Mutating a minibinder against a Salmonella fimbrial chaperone

The target is a periplasmic fimbrial chaperone protein from Salmonella enterica.

Target sequence: MKIISFGVMAAVIFVSNSITPPVYASEQKLNLNTKSFSVKLGATRVIYHAGTVGATLSVNNPQNYPILVQSSVKAADKSSPAPFLVMPPLFRLEANQQSQLRIVRTGGDMPTDRETLQWVCVKAVPPENEPSDTQAKGATLDLNLSINVCDKLIFRRMP

Starting binder: MLSEEFVLRLDQEVEGSDEATYIVEIRLPPGGRPTVEVEFWDGDRYVEATVPISADASEDFRLEVTIKKKGNEFKLKVEEVDD

This is the structural model for those sequences.
């Protein structure tokens, strides 16, 4: 006697869900302090052509909640400020929205005979966590993640 | 008042252009506020993750911090793991 798993192969049944994960969430490692956060930039580097009015870079908020975006330009050493301004330098980016940053030169002594490297850094900050569900015992971890993505900013002489 | 931040080193590093995972062990006195900073380099861009930690008891913490690249998206994931 054969049961006639018919159709998508009965396979559909054995395949995906024959394995009865009763509480599938409990099958995962139980993590009370798991947090995740992400951000997406529109380019992996930004080319700033000397003599132009500036450059742009888009930022996307993939979360279902708003984030704070803070941006600046750092020199090649990744620490010192560079003579560029990002506008806006700080703003709220709504859930699933995209916005454009504008990068403009503020002066400074830039070589005119070669490219120079800077870093445009975009820091994404989630809202303060208010889901302090319960600090039952011991070490309650309160995590406020932030992620700072720095793309190369290439200052390039116009041809 | 005076809190001392303790950031212990990586136990493990995963090589790959698309992901880095760090195990961070922290010894924290009561009221301490350590900040964990990790960096990921994908060969072209760098990404920093900052994880300020607040705890209400002194204890050893072990965190798994993952920075993952998927296309132009960078994702930070932090989990507390037990020994």
């Amino acid at each position: 006697m054969k049961i006639i798993s018919f159709g998508v192969m009965a396979a559909v049944i054995f395949v995906s869900n024959s394995i009865t994960p009763p509480v599938y969430a409990s099958e995962q490692k139980l993590n009370l302090n798991t947090k995740s956060f992400s951000v997406k930039l529109g380019a992996t580097r930004v080319i700033y052509h000397a003599g132009t009015v500036g450059a742009t870079l888009s930022v996307n908020n993939p979360q279902n909640y708003p984030i704070l975006v803070q941006s600046s330009v750092k020199a090649a050493d990744k620490s010192s400020p560079a003579p560029f301004l990002v506008m806006p330098p700080l703003f709220r980016l709504e859930a699933n929205q995209q916005s454009q940053l504008r990068i403009v030169r503020t002066g400074g002594d830039m070589p005119t005979d070669r490219e120079t490297l800077q870093w445009v850094c975009v820091k994404a900050v989630p809202p303060e966590n208010e889901p302090s569900d319960t600090q039952a015992k011991g070490a309650t971890l309160d995590l406020n993640l932030s992620i700072n993505v720095c793309d190369k900013l290439i200052f390039r002489r116009m041809p | 008042m005076l809190s001392e931040e303790f950031v212990l080193r990586l136990d493990q590093e995963v090589e790959g252009s698309d992901e880095a995972t760090y195990i961070v062990e922290i010894r924290l006195p009561p009221g301490g506020r350590p900040t964990v900073e990790v960096e990921f380099w994908d060969g072209d861009r760098y990404v920093e993750a900052t994880v300020p930690i607040s705890a209400d008891a002194s204890e050893d913490f072990r965190l798994e911090v993952t920075i993952k690249k998927k296309g132009n998206e960078f994702k930070l994931k932090v989990e507390e793991v037990d020994d």

All structures and binding changes here were predicted by a computational model, and none was measured.

The first trial changed the binder's threonine 50 to leucine, in strand 4, and was flagged as probably indistinguishable from the parent, the best design so far. Leucine kept the backbone hydrogen bond to target Ser146 and added packing against it. The pose shifted, gaining contacts with target Leu32, Thr34 and Ser36 but losing others with Leu141, Leu145 and Ile147. These may have cancelled out, and the starting design remained the parent.

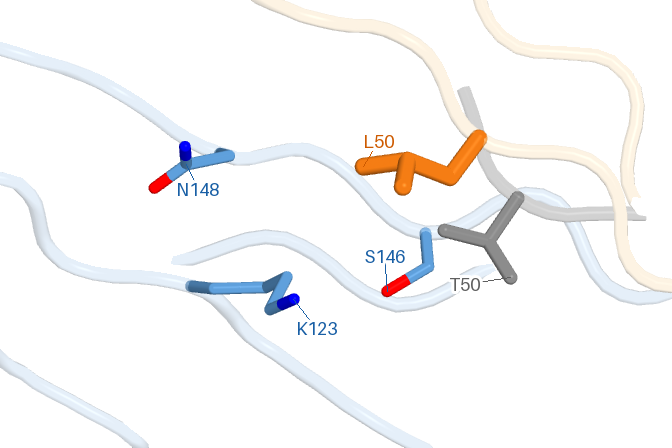
Threonine 50 to leucine near target Lys123, Ser146 and Asn148, with the old side chain gray, the new one orange and target residues blue. Each close-up shows one of several predicted models, with close polar atoms joined by dashes; some don't hold up in repeat predictions, and the text doesn't count them.

With valine 51 to serine, also in strand 4, the variant ranked far below the parent for predicted binding. Valine had packed against target Leu145. In a shifted pose, serine touched Leu143 and Leu145 and hydrogen bonded to the Asn144 backbone, while binder Glu80 lost its hydrogen bond to target Asn33. Despite the added contacts, a small polar group was probably a poor partner for two leucines.

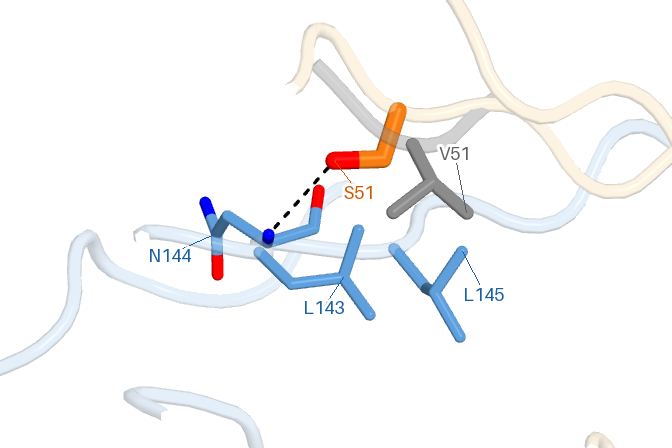
Valine 51 to serine, with target Leu143, Asn144 and Leu145.

Modeling suggested that changing phenylalanine 74 to serine, in strand 6, cost the binder much of its affinity. Phenylalanine had made a backbone hydrogen bond to target Val39 and packed on Val149. The variant could not be placed reliably, so its contacts were unknown, but removing a large hydrophobic ring plausibly left a gap.

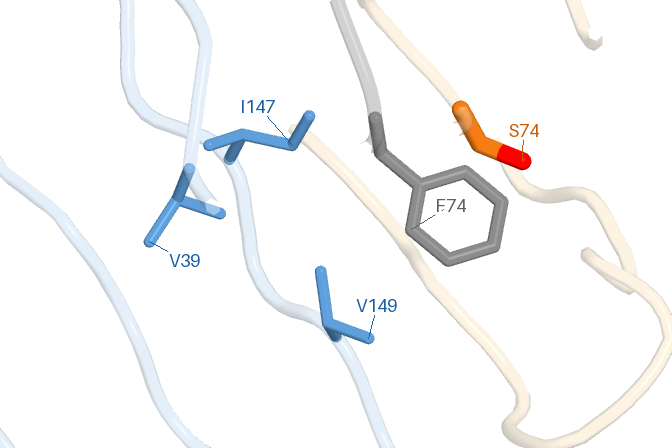
Phenylalanine 74 to serine, overlaid on the parent's pose with target Val39, Ile147 and Val149.

Serine 54 to isoleucine was flagged as probably much looser than the parent. This loop serine had shared a backbone hydrogen bond with target Asp142, and the mutant's position on the target was uncertain. A bulky, branched side chain may have disfavored the loop shape that bond needed.

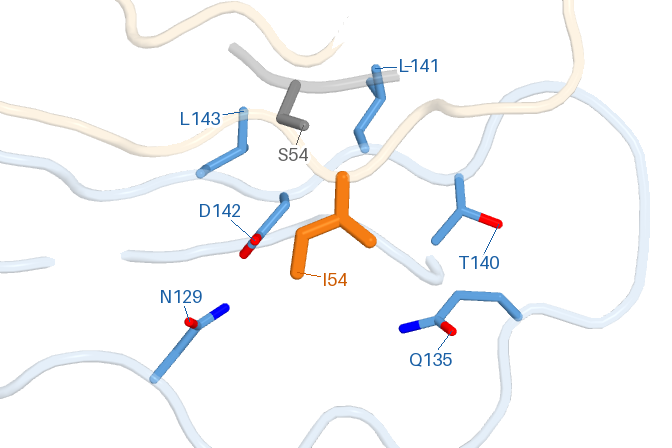
Serine 54 to isoleucine, overlaid on the parent's pose near target Thr140, Leu141, Asp142 and Leu143.

Benchmarked against the parent, glutamate 73 to phenylalanine ranked far lower for predicted binding. From strand 6, glutamate had hydrogen bonded to target Ser38 and rested against Ser38 and Lys40. No dependable arrangement emerged for the variant. The ring could not offer that hydrogen bond and probably suited these polar neighbors poorly.

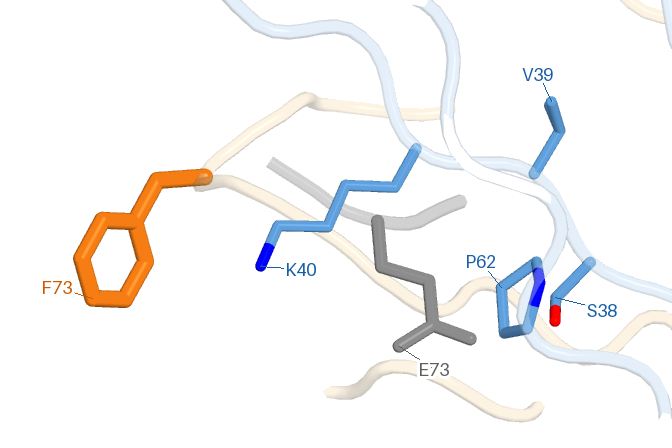
Glutamate 73 to phenylalanine, overlaid on the parent's pose near target Ser38, Val39 and Lys40.

After lysine 77 to glutamate, further along strand 6, the modeled binder retained about the same affinity. Both side chains packed on target Ser36, suggesting that charge mattered little there. The pose moved and binder Glu80 lost its contacts with target Asn33 and Leu141. The parent was kept.

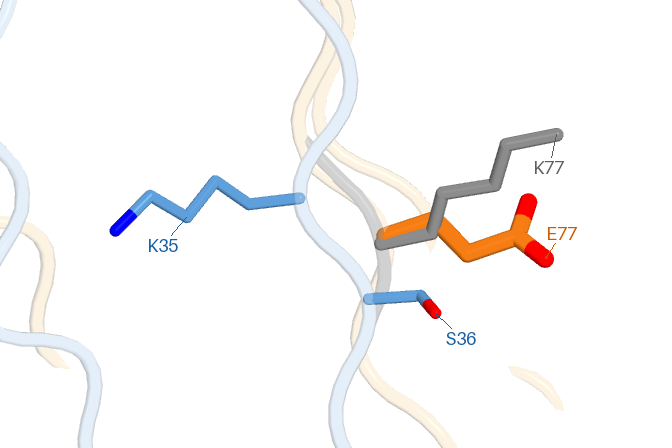
Lysine 77 to glutamate, with target Lys35 and Ser36.

The binder's arginine 45 to aspartate came out as probably far looser than the parent. This loop arginine had packed on target Thr44 and Asp151 and formed a salt bridge with the latter. Aspartate instead put a negative charge beside Asp151, likely turning attraction into repulsion. Elsewhere, binder Ile53 gained packing on target Leu141, and binder Asp56 lost a hydrogen bond to the target's Thr140 backbone.

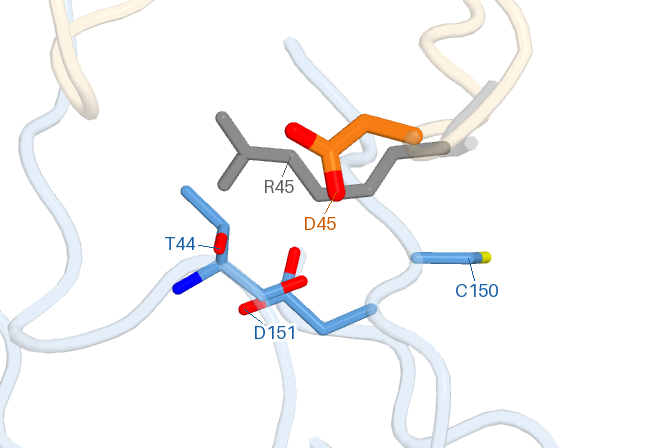
Binder arginine 45 to aspartate, with target Thr44, Cys150 and Asp151.

Threonine 50 to isoleucine ranked above the parent for predicted binding and was carried forward. Its direct contact was still just the backbone hydrogen bond to target Ser146, but the pose shifted. Binder Glu39 gained a salt bridge with target Lys78, binder Arg45 hydrogen bonded to the target's Ala43 backbone, and binder Phe61 traded target Leu141 for Leu30. The Val47 contact with target Ile147 and the Glu73 hydrogen bond to target Ser38 were lost. Isoleucine combines threonine's strand-favoring beta branch with leucine's hydrophobicity, which may explain why it outdid both.

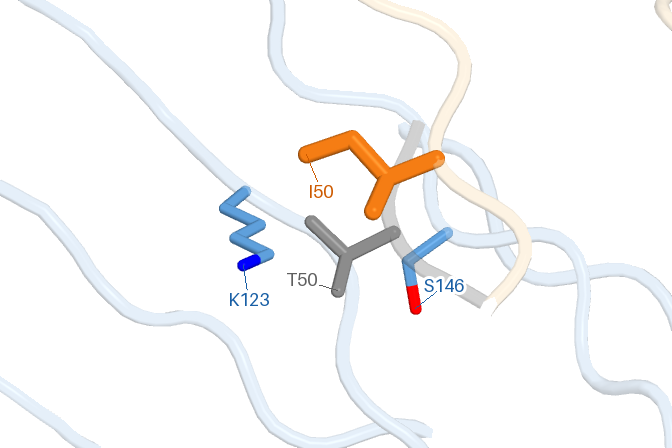
Threonine 50 to isoleucine, with target Lys123 and Ser146.

On this new parent, modeling suggested that glutamate 80 to arginine reduced affinity. The strand 6 glutamate had only grazed target Gln28 and Leu30, and arginine only grazed Leu30, while binder Leu8 gained packing on target Ile147. These contacts did not explain the loss.

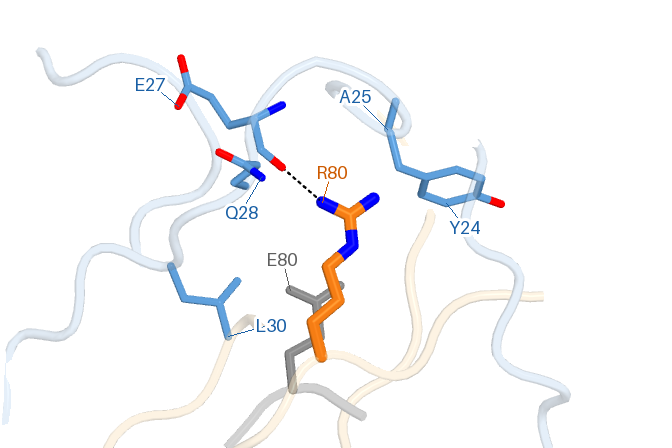
Glutamate 80 to arginine, near target Glu27, Gln28 and Leu30.

Isoleucine 26 to valine, in strand 2, was flagged as probably much looser than the parent. Neither residue touched the target consistently, yet the pose shifted. Binder Asn72 and Glu73 regained hydrogen bonds to target Leu41 and Ser38, but the Glu39 salt bridge to target Lys78 and the Phe74 packing on target Ile147 disappeared. Losing one methyl group may have disturbed the binder's internal packing.

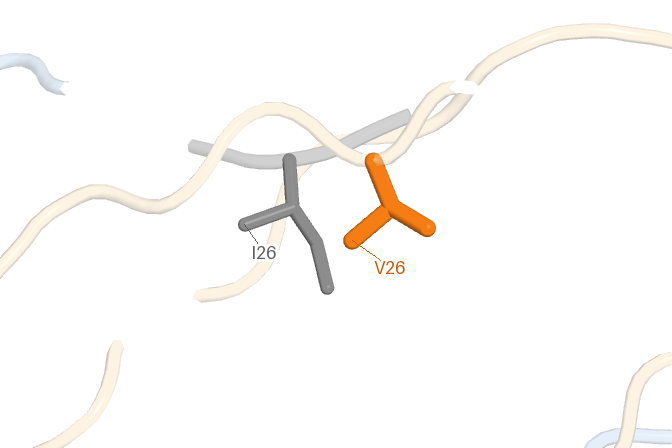
Isoleucine 26 to valine, with no target residue close enough to draw.

Set against the parent, the loop mutation glutamate 59 to tyrosine ranked lower for predicted binding. Glutamate had only brushed target Gln28, whereas tyrosine packed on Leu30 and hydrogen bonded to the Gly138 backbone. The shifted pose added strand 6 packing on target Leu145, Ile147 and Val149, but broke the bonds from binder Glu39 to target Lys78 and binder Arg45 to target Ala43. Those losses may have outweighed the gains.

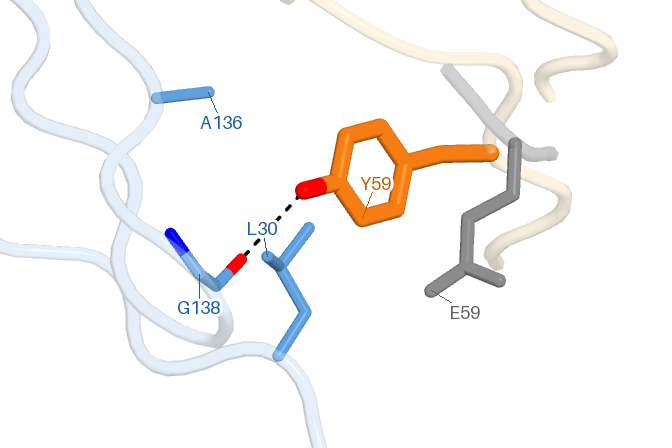
Glutamate 59 to tyrosine, with target Leu30, Ala136 and Gly138.

Upon changing tyrosine 46 to alanine, in strand 4, the modeled affinity fell sharply. Tyrosine had packed on target Lys78, Trp119 and Cys150, while alanine kept only the backbone hydrogen bond to Cys150. The pose shifted, and binder Trp41 reached Lys78, but the Glu39 salt bridge and the Phe74 contact with target Ile147 were lost. Backbone pairing apparently could not replace the ring's broad surface.

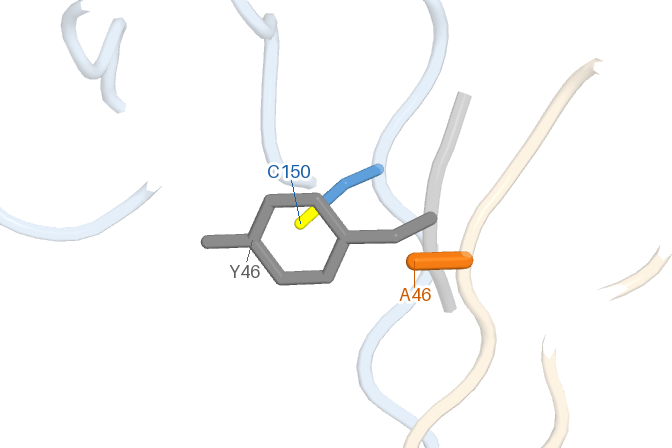
Tyrosine 46 to alanine, with target Cys150.

Leucine 63 to valine, in strand 5, was flagged as probably far looser than the parent. Leucine had packed against target Leu141, and the model could not confidently place the variant. The shorter side chain may have underfilled this spot or the binder's own core.

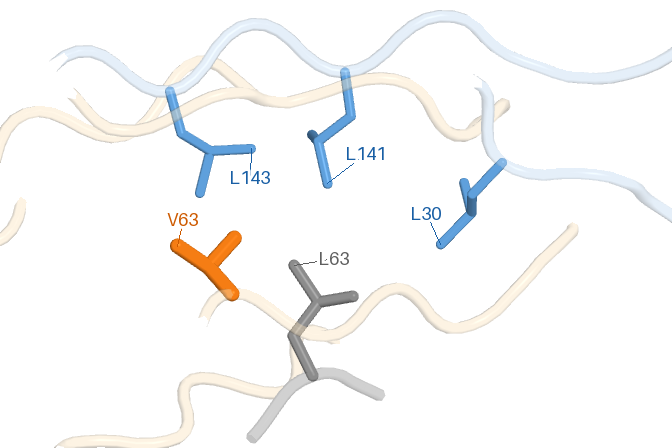
Leucine 63 to valine, overlaid on the parent's pose with target Leu30, Leu141 and Leu143.

Compared with the parent, valine 47 to tyrosine ranked higher for predicted binding and became the new parent. The strand 4 valine had made only glancing contact with target Ile147, Asn148 and Val149. Tyrosine packed against Val149, so its greater reach probably covered hydrophobic surface that valine had left underused.

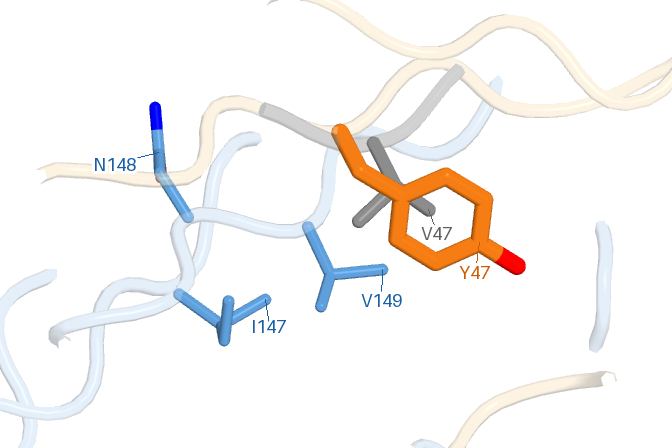
Valine 47 to tyrosine, with target Ile147, Asn148 and Val149.

Modeling suggested that, with valine 51 to threonine, the binder lost a great deal of affinity. Valine had packed on target Leu145, but threonine held no lasting contact. The pose shifted, breaking the salt bridge from binder Asp44 to target Lys152, along with Tyr46 packing on target Trp119 and Leu76 packing on target Thr34. Threonine nearly matches valine's shape, so this result, together with serine's, pointed to polarity as the problem.

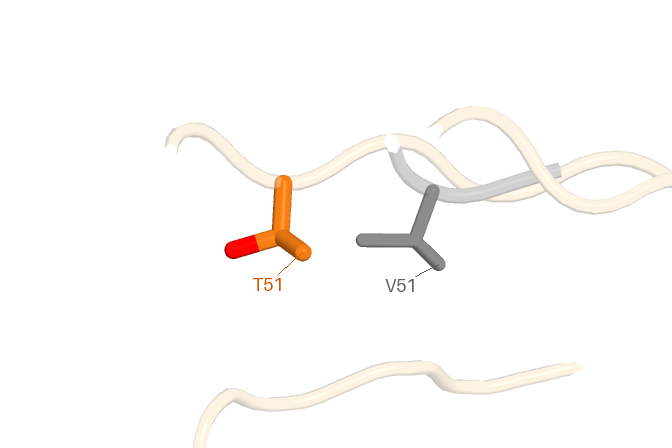
Valine 51 to threonine, with no target residue close enough to draw.

The best design overall carried threonine 50 to isoleucine and valine 47 to tyrosine. It ranked far above the start for predicted binding, with a confidently modeled interface.

Final binder: MLSEEFVLRLDQEVEGSDEATYIVEIRLPPGGRPTVEVEFWDGDRYYEAIVPISADASEDFRLEVTIKKKGNEFKLKVEEVDD

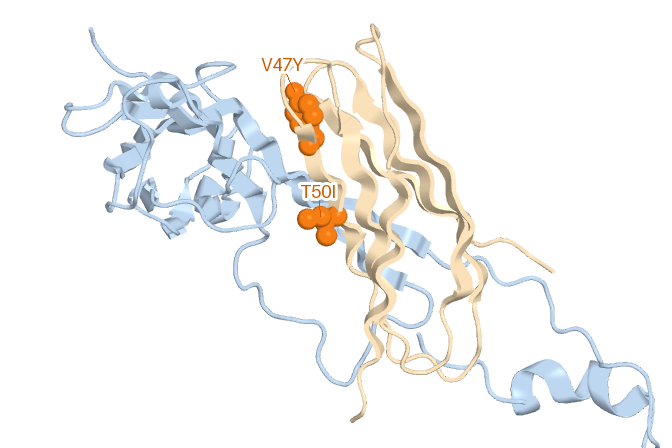
The final complex, with the target pale blue, the binder pale orange and the mutated side chains as orange spheres.

The predictions favored a binder strand that paired through positions 46, 48 and 50 with the backbone of target Cys150, Asn148 and Ser146. Along it, they preferred aromatic Tyr46 against target Lys78 and Trp119, Tyr47 reaching target Val149, a beta-branched hydrophobe at 50, and nonpolar Val51 against target Leu145. Binder Phe74, Leu76 and Val78 added hydrophobic packing on target Ile147, Leu145 and Leu143.

The favored design also matched charges, with binder Arg45 facing target Asp151, binder Asp44 facing target Arg45 and Lys152, and binder Glu39 facing target Lys78. Position 77 tolerated either charge. The predictions argued against hydroxyls at 51, an acid at 45, smaller side chains at 26, 46, 63 or 74, and the bulkier replacements tried at 54, 59, 73 and 80.